Redesigning a nanobody against a TonB C-terminal domain-containing protein from Lysobacter

Target sequence: MRRACWVALLAVGMCTNAGAQEAAVGHDHGALTARYVAAVQQAILARWTRPASVVEGQRCRLEVRQLPGGAILSAQASADCEFDAAGRRSIETAVLKAQPLPYAGYEPVFSRYLILNFTARDPAP

Starting nanobody, numbered sequentially rather than by an antibody scheme: EVQLVESGGGLVQAGESLRLSCAASGSISSDWIWGWYRQPPGKQREGVAAIWPDGDTDYAESVKGRFAISKANAKNTVYLQMNSLRPEDTAVYYCKVWRGKLSYWGQGTQVTVSS

Structure prediction before any mutation:
């Protein structure tokens, strides 16, 4: 299996829409931040072996602390994570297996502390 | 260009303490990020601790509460105080520093913890 594709948060049903333009500063950082978070989530999902106990629609928030360059210091599912213990361990392990997390090209938007939201999705029919 | 030299490694028994030092040559400023990594035998190098420009620190879960990172800006030196050492802490320890896109590794110092 079980590499069910996690396109949950960003792929399905979301239209990116440039709202009000801040003409000067921050515009590149906003778009770059969105790409950074997506790249991190995809790197983790690529290493996630989803257990059968994690079912469609369950959500899990991960708190990740890292060094510059993407080495992981800690990865913990938040208390409100809907995955069971096996599901929580599996996605925490995926973070460790995905290191180094994306970093090159993202230096201006790097974050030492990431809060990542995942939703279990089955592949589209 | 910055060169980093680690020192303070050695052989100790479980439960003992060691203090690693990482001294930087060249010009250093307070806005640098410092980190410690370690590479256990036969394993991938892993992050251990960081000290950020604002003085905040972060630790790997496996060392939290036992290890403490600190810096002495006047000496261009970062320290890793390692207390309550365990055999699984056996590794080559490396320091690393970052400023923007630039980063520099140390050469490493061996720490061996016997049971």
């Amino acid at each position: 299996m079980r590499r069910a594709c996690w396109v949950a948060l960003l792929a399905v049903g979301m239209c990116t829409n440039a709202g009000a333009q801040e003409a000067a500063v921050g515009h590149d950082h906003g778009a770059l931040t969105a790409r950074y978070v997506a790249a991190v989530q995809q790197a983790i999902l690529a290493r996630w072996t989803r257990p059968a106990s994690v079912v469609e629609g369950q959500r899990c928030r991960l708190e990740v602390r890292q060094l510059p360059g993407g080495a992981i210091l800690s990865a913990q599912a938040s208390a409100d994570c809907e995955f069971d213990a096996a599901g929580r361990r599996s996605i925490e392990t995926a973070v460790l297996k995905a290191q180094p997390l994306p970093y090159a090209g993202y230096e201006p938007v790097f974050s030492r502390y990431l809060i990542l939201n995942f939703t279990a999705r089955d592949p589209a029919p | 260009e910055v060169q980093l030299v680690e020192s303070g490694g050695g052989l100790v028994q479980a439960g003992e303490s060691l203090r690693l030092s990482c001294a930087a040559s060249g010009s250093i400023s307070s806005d640098w990020i410092w980190g410690w990594y370690r590479q256990p035998p036969g394993k991938q190098r892993e992050g251990v601790a960081a000290i950020w420009p604002d003085g905040d620190t972060d630790y790997a879960e496996s060392v939290k509460g036992r290890f403490a990172i600190s810096k002495a800006n006047a000496k261009n030196t970062v320290y890793l105080q390692m207390n309550s050492l365990r055999p699984e802490d056996t590794a080559v320890y490396y320091c690393k520093v970052w400023r923007g896109k630039l980063s520099y590794w140390g050469q490493g110092t061996q720490v061996t913890v016997s049971s």

All structures and binding effects described here were predicted by computation, and none was measured.

Step 1. Engagement of the target by the p.Asp58Asn variant was predicted to wane sharply. In the starting design, the first baseline, Asp58 of CDR2 formed salt bridges with target Arg65 and Arg112. With Asn there, the binder could not be placed reliably on the target. The amide probably gave up the attraction to the arginines while offering little nonpolar surface in exchange.

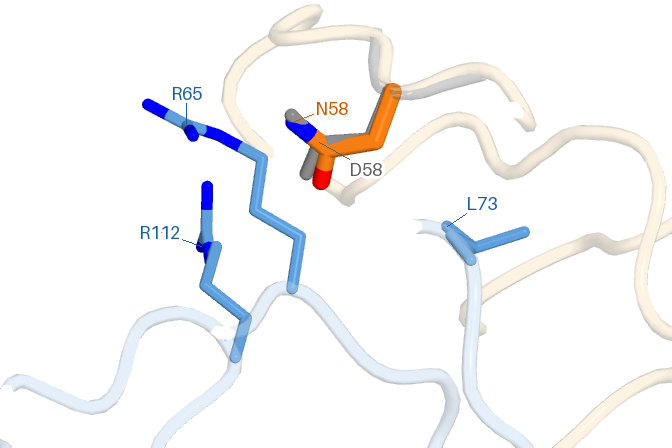
The p.Asp58Asn change near target Arg65, Leu73 and Arg112, with the old side chain in gray, the new one in orange and target residues in blue. Each close-up shows one of several predicted models, with close polar atoms joined by dashes; some don't hold up in repeat predictions, and the text doesn't count them.

Step 2. Regarding the target, the p.Tyr59Lys variant was predicted to be about as good a binder as the baseline. Tyr59 in CDR2 only grazed target Leu73, and Lys did the same, suggesting that neither side chain contributed much to the interface. The baseline was kept.

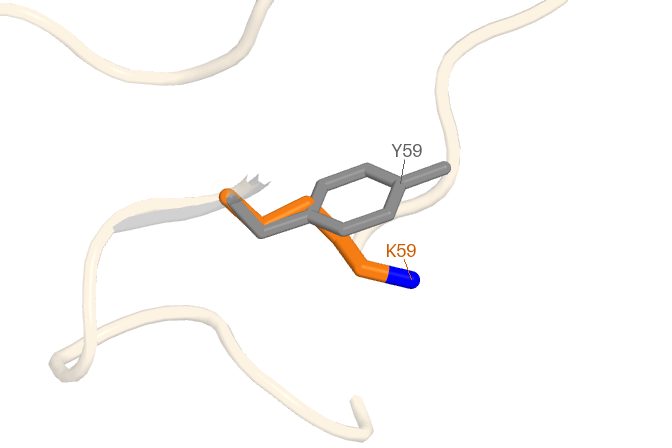
The p.Tyr59Lys change, with no target residue near enough to be drawn.

Step 3. With p.Tyr59Val/p.Lys101Ser installed, the nanobody was predicted to be a superior binder, and it became the baseline. Val59 brushed target Leu73 as Tyr had. In CDR3, Lys101 had made glancing contact with target Glu107, whereas Ser made no lasting contact. These contacts did not explain the gain, and neither change could be credited alone.

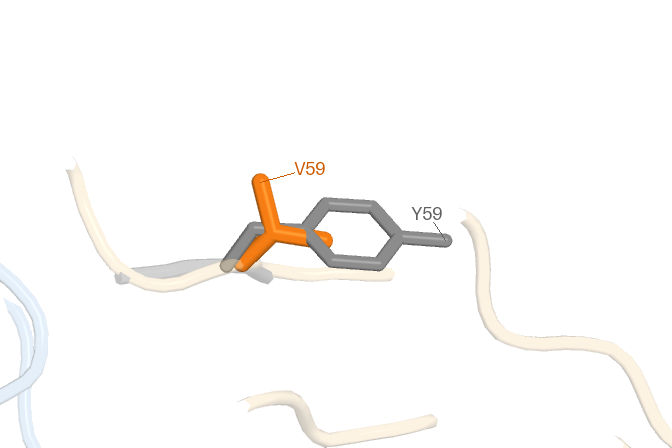
The p.Tyr59Val change, which had no target residue within drawing range.

Step 4. Introduced into this binder, p.Asp58Leu was a roughly neutral change for predicted binding, and it was not retained. Leu gave up both salt bridges but packed against target Arg65, Leu73, Arg112 and Tyr113. Binder Asp56 gained packing and a hydrogen bond with Tyr113, while binder Trp52 lost contact with target Phe110. Arginine has a nonpolar stem beneath its charged tip, so hydrophobic packing apparently could stand in for charge pairing here, an option that Asn had largely lacked.

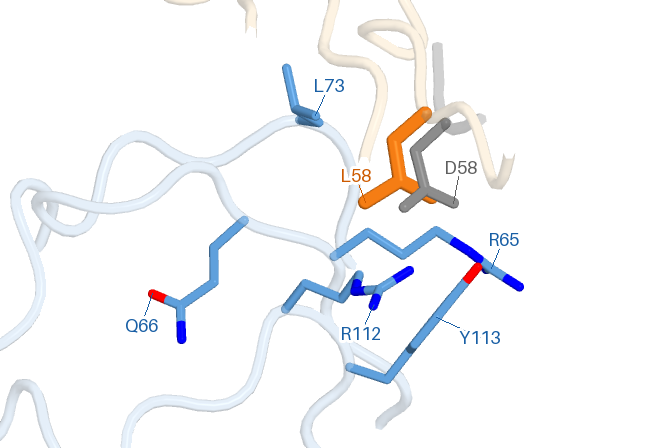
The p.Asp58Leu change among target Arg65, Gln66, Leu73, Arg112 and Tyr113.

Step 5. Swapped into the baseline, the p.Ala50Lys change severely impaired predicted binding and was discarded. Ala50 in CDR2 lay just within reach of target Leu67, and the Lys variant yielded no dependable complex. A long, charged side chain probably could not be accommodated beside this nonpolar part of the target loop.

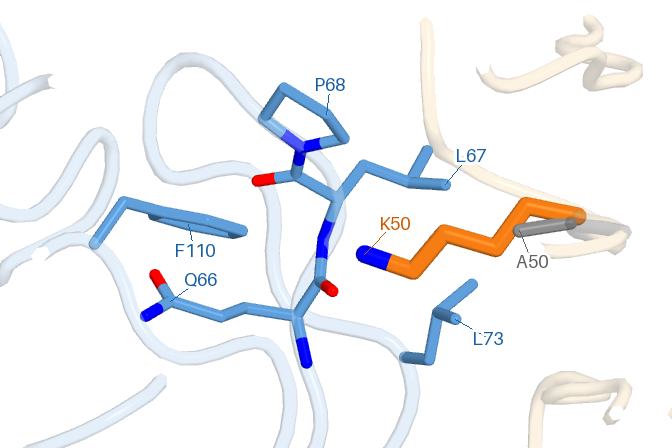
The p.Ala50Lys variant laid onto the earlier pose, near target Leu67, Pro68, Leu73 and Phe110.

Step 6. For p.Ile33Val/p.Asp56Glu/p.Ser101Lys, predicted binding improved over the baseline, and all three changes were carried forward. Val33 in CDR1 rested on target Pro68 as Ile had. Glu56 in CDR2 kept the salt bridge to target Arg112 without the packing that Asp had added, and binder Asp58 lost its own bridge to that arginine. The restored Lys101 packed against target Glu107. That contact between oppositely charged residues may have helped, although its effect was not isolated and Lys101 had been removed in the gain at step 3.

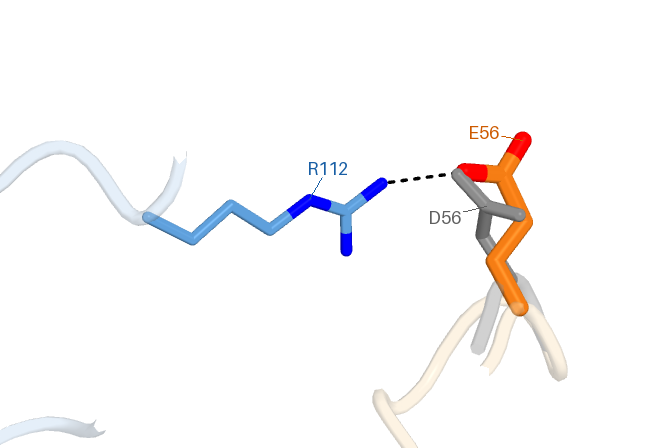
The p.Asp56Glu change beside target Arg112.

Step 7. Engagement of the target by the p.Val33Leu/p.Asp54Ile/p.Glu56Arg variant was predicted to fall steeply, and the baseline stood. Binder Val33 had packed on target Pro68, while Asp54 and Glu56 in CDR2 had both paired with target Arg112. No credible binding arrangement emerged for the variant. Removing both acids and placing a positive charge near Arg112 was a plausible cause, though Leu33 may also have contributed.

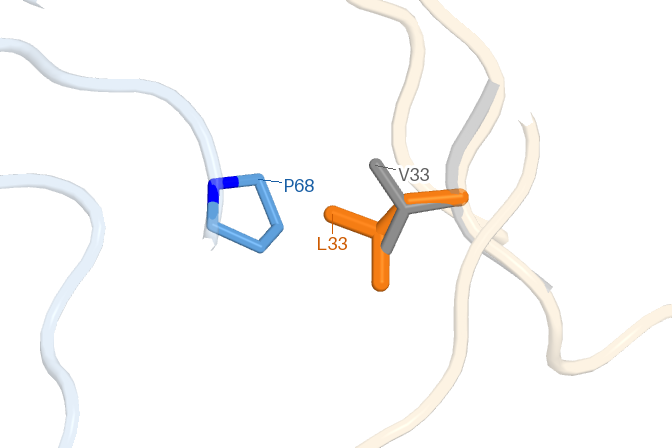
The p.Val33Leu change beside target Pro68, with the variant laid onto the earlier pose.

Step 8. Regarding the target, the p.Asp54Tyr/p.Asp58Tyr variant was predicted to be a far worse binder than the baseline, and it was set aside. Binder Asp54 had formed a salt bridge with target Arg112, and Asp58 one with target Arg65. With two tyrosines, the position of the binder became uncertain. Lost charge pairing, crowding by the rings, or both could have been responsible.

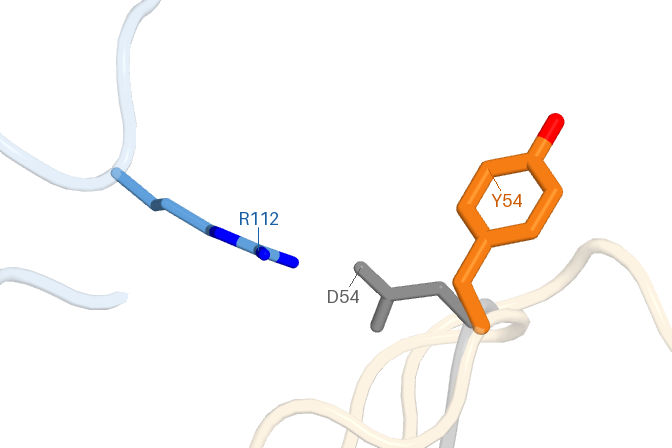
The p.Asp54Tyr change near target Arg112, with the variant superimposed on the earlier pose.

Step 9. With p.Glu56Asp/p.Trp98Phe/p.Ser103Gly installed, the nanobody was predicted to be an inferior binder, so the baseline remained. Asp56 kept the salt bridge to target Arg112 and added packing against it. Binder position 103 made no stable target contact as either Ser or Gly. In CDR3, Trp98 had covered target Leu67 and Pro68, but the smaller Phe reached only Pro68. This reduced coverage was the likeliest explanation.

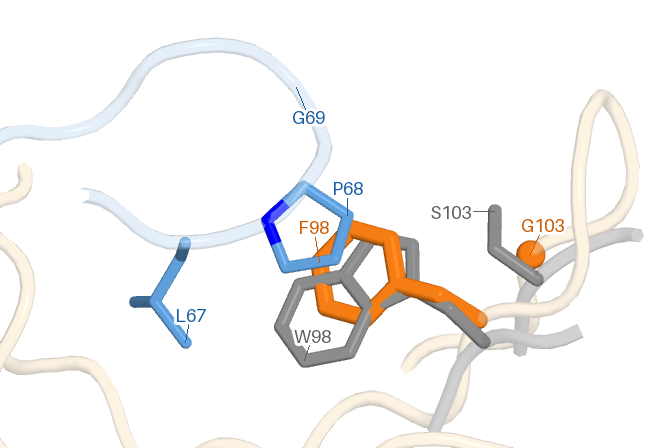
The p.Trp98Phe/p.Ser103Gly changes, shown with target Leu67, Pro68 and Gly69.

Step 10. Introduced into this binder, p.Trp52Asp/p.Glu56Asp/p.Val59Ile was a major setback for predicted binding and was dropped. Trp52 in CDR2 had packed against target Pro68, Phe110 and Arg112, Glu56 had paired with Arg112, and Val59 had skimmed target Leu73. The variant could not be positioned with any certainty. Since Asp56 had been compatible with earlier complexes and position 59 was peripheral, suspicion fell on replacing the broad indole ring with a small acid.

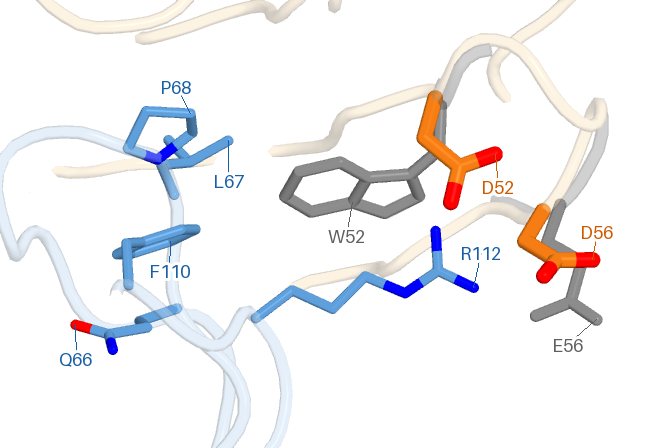
The p.Trp52Asp/p.Glu56Asp changes laid onto the earlier pose, near target Leu67, Pro68, Phe110 and Arg112.

Step 11. Swapped into the baseline, the p.Asp58Met change boosted predicted binding and was adopted. Asp58 had by then held a salt bridge only to target Arg65. Met instead packed against target Arg65, Leu73, Arg112 and Tyr113, and binder Glu56 gained packing and a hydrogen bond with Tyr113. The flexible, nonpolar chain evidently suited this patch. Leu had made similar contacts without a net gain at step 4, but in a different background, where Asp58 had more salt bridging to lose.

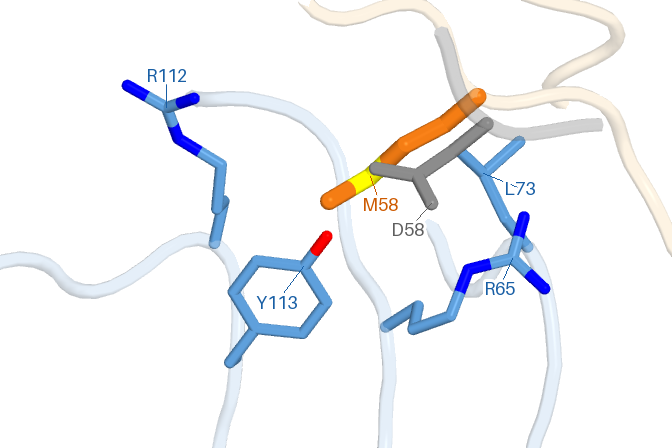
The p.Asp58Met change among target Arg65, Leu73, Arg112 and Tyr113.

Step 12. For p.Val33Ile/p.Asp54Ser/p.Lys101Ser, predicted binding deteriorated greatly versus the baseline, which was kept. Ile33 still packed on target Pro68. Ser54, however, lost the salt bridge to target Arg112 and made no persistent contact, Ser101 only brushed target Glu107, and binder Glu56 stopped packing on target Tyr113. Ile33 and Ser101 had both been present in the improved design of step 3, so the missing acid at position 54 was the leading suspect.

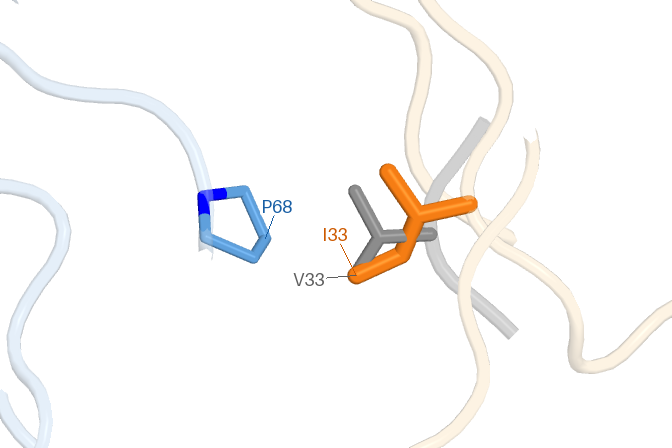
The p.Val33Ile change beside target Pro68.

Step 13. Engagement of the target by the p.Val33Thr/p.Glu56Asp/p.Met58Asp variant was predicted to weaken markedly, and none of the changes was retained. Thr33 stayed on target Pro68, and binder Tyr37 gained a hydrogen bond to the Pro68 backbone. Asp56 kept the bridge to target Arg112 but lost the contacts with target Tyr113. Asp58 paired with target Arg65 in place of the extensive packing made by Met. That lost packing probably mattered, although a more polar residue against Pro68 may have added to the cost.

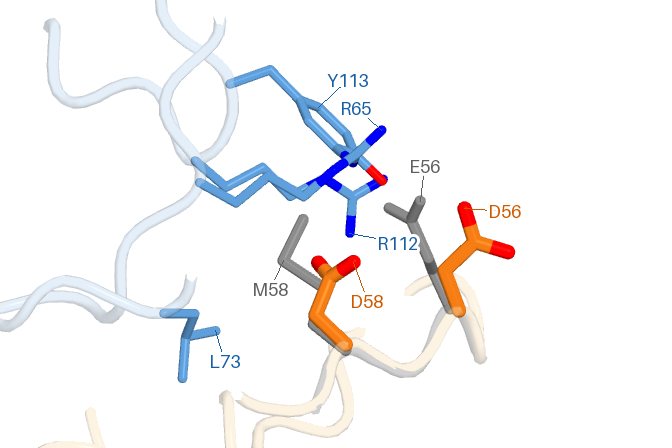
The p.Met58Asp/p.Glu56Asp changes near target Arg65, Leu73, Arg112 and Tyr113.

Step 14. Regarding the target, the p.Ala50Gly/p.Glu56Asp/p.Met58Leu variant was predicted to be a better binder than the baseline, and it replaced that design. Gly50, like Ala, made only marginal contact with target Leu67. Asp56 kept the salt bridge to target Arg112 and the hydrogen bond to target Tyr113, though not the packing on its ring. Leu58 packed against the same target residues as Met. A subtly better fit was possible, but the contacts did not reveal the source of the gain.

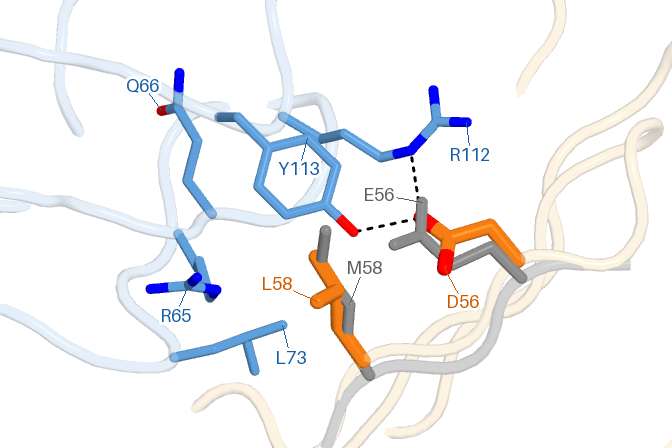
The p.Met58Leu/p.Glu56Asp changes among target Arg65, Gln66, Leu73, Arg112 and Tyr113.

Step 15. With p.Trp52Tyr/p.Trp98Phe installed, the nanobody was predicted to be a greatly inferior binder, and the baseline held. Tyr52 preserved the packing on target Pro68 and Arg112 and added a hydrogen bond to the backbone of target Gln66. Phe98 still touched Pro68 but lost the packing on target Leu67 and, lacking the indole NH, the hydrogen bond to the Pro68 backbone. Two smaller rings probably enclosed this loop less well, though their separate costs were unknown.

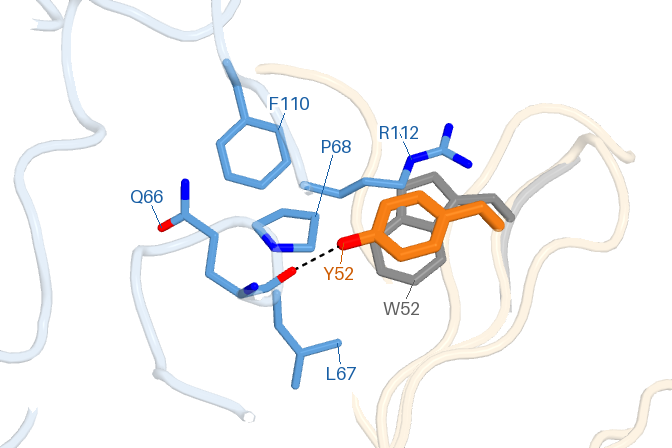
The p.Trp52Tyr change near target Gln66, Leu67, Pro68, Phe110 and Arg112.

Step 16. Introduced into this binder, p.Leu58Asp/p.Trp98Phe/p.Gly100Lys was a setback for predicted binding and was not carried forward. Asp58 paired with target Arg65 and packed on it and Leu73, but no longer reached Arg112 or Tyr113. Phe98 lay against target Pro68 and Gly69, losing Leu67 and the backbone hydrogen bond. Lys100 in CDR3 kept the backbone hydrogen bond that Gly had made to target Tyr103. Elsewhere, binder Trp52 gained contact with Leu67, and binder Val59 and Glu61 with Arg65. These gains apparently did not offset the losses, which also included the bridge from binder Asp54 to Arg112 and the bond from binder Asp56 to Tyr113.

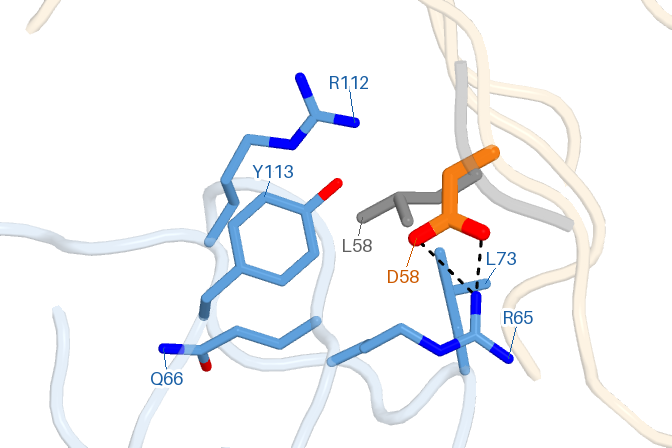
The p.Leu58Asp change among target Arg65, Gln66, Leu73, Arg112 and Tyr113.

Step 17. Swapped into the baseline, the p.Gly50Phe/p.Trp52Ser/p.Asp54Glu changes drastically impaired predicted binding and were rejected. Binder Gly50 had sat close to target Leu67, Trp52 had packed on target Pro68 and Arg112, and Asp54 had paired with Arg112. No trustworthy complex was obtained. Glu conserved the charge, so added bulk at position 50 and loss of the ring at 52 seemed the likelier causes, in keeping with steps 5 and 10.

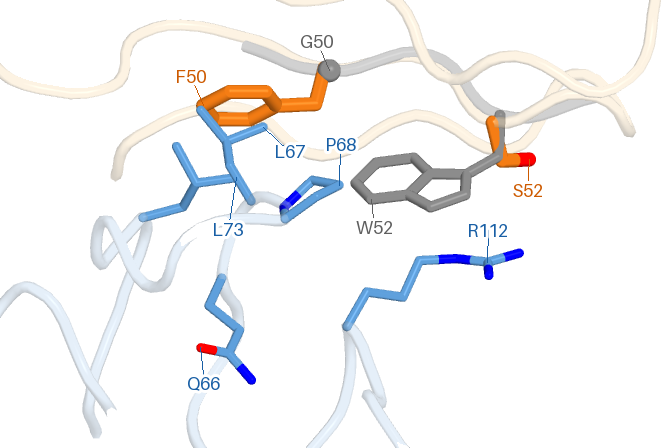
The p.Trp52Ser/p.Gly50Phe changes laid onto the earlier pose, near target Leu67, Pro68, Leu73 and Arg112.

The best design overall was the baseline from step 14, which differed from the start by p.Ile33Val/p.Ala50Gly/p.Asp58Leu/p.Tyr59Val. It was predicted to bind far better than the starting nanobody, and its interface was modelled with confidence.

Final sequence: EVQLVESGGGLVQAGESLRLSCAASGSISSDWVWGWYRQPPGKQREGVAGIWPDGDTLVAESVKGRFAISKANAKNTVYLQMNSLRPEDTAVYYCKVWRGKLSYWGQGTQVTVSS

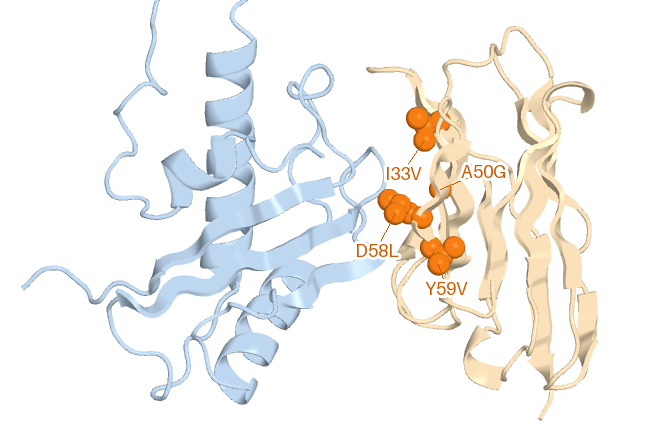
The whole final complex, with the target in pale blue, the binder in pale orange and the side chains that differed from the start as orange spheres.

Against this target, the predictions favored nonpolar cover for the loop containing Leu67 and Pro68, supplied by binder Val33, Tyr37, Trp52 and Trp98. Trp98 also hydrogen-bonded to the loop backbone. Every variant that replaced either tryptophan fared worse, although each carried other changes too. Nearby, binder position 50 appeared to need a very small residue, Gly or Ala.

Around target Arg112, the predictions favored two acids, Asp at binder position 54 and Asp or Glu at 56, with residue 56 also able to hydrogen-bond to target Tyr113. Position 58 in the best designs held Leu or Met, packed against target Arg65, Leu73, Arg112 and Tyr113, even though Asp there could form salt bridges. At the margins, binder Ala60 packed on target Leu73, Glu61 paired with it backbone to backbone, Gly100 hydrogen-bonded to target Tyr103, and Lys101 lay against target Glu107. Binder positions 59 and 101 seemed comparatively tolerant.

The predictions argued against Asn at binder position 58 and Lys at 50, each tested alone. Less directly, they also argued against bulky rings at 50 or 58, smaller replacements for either tryptophan, loss of Asp54, and a positive charge facing target Arg112.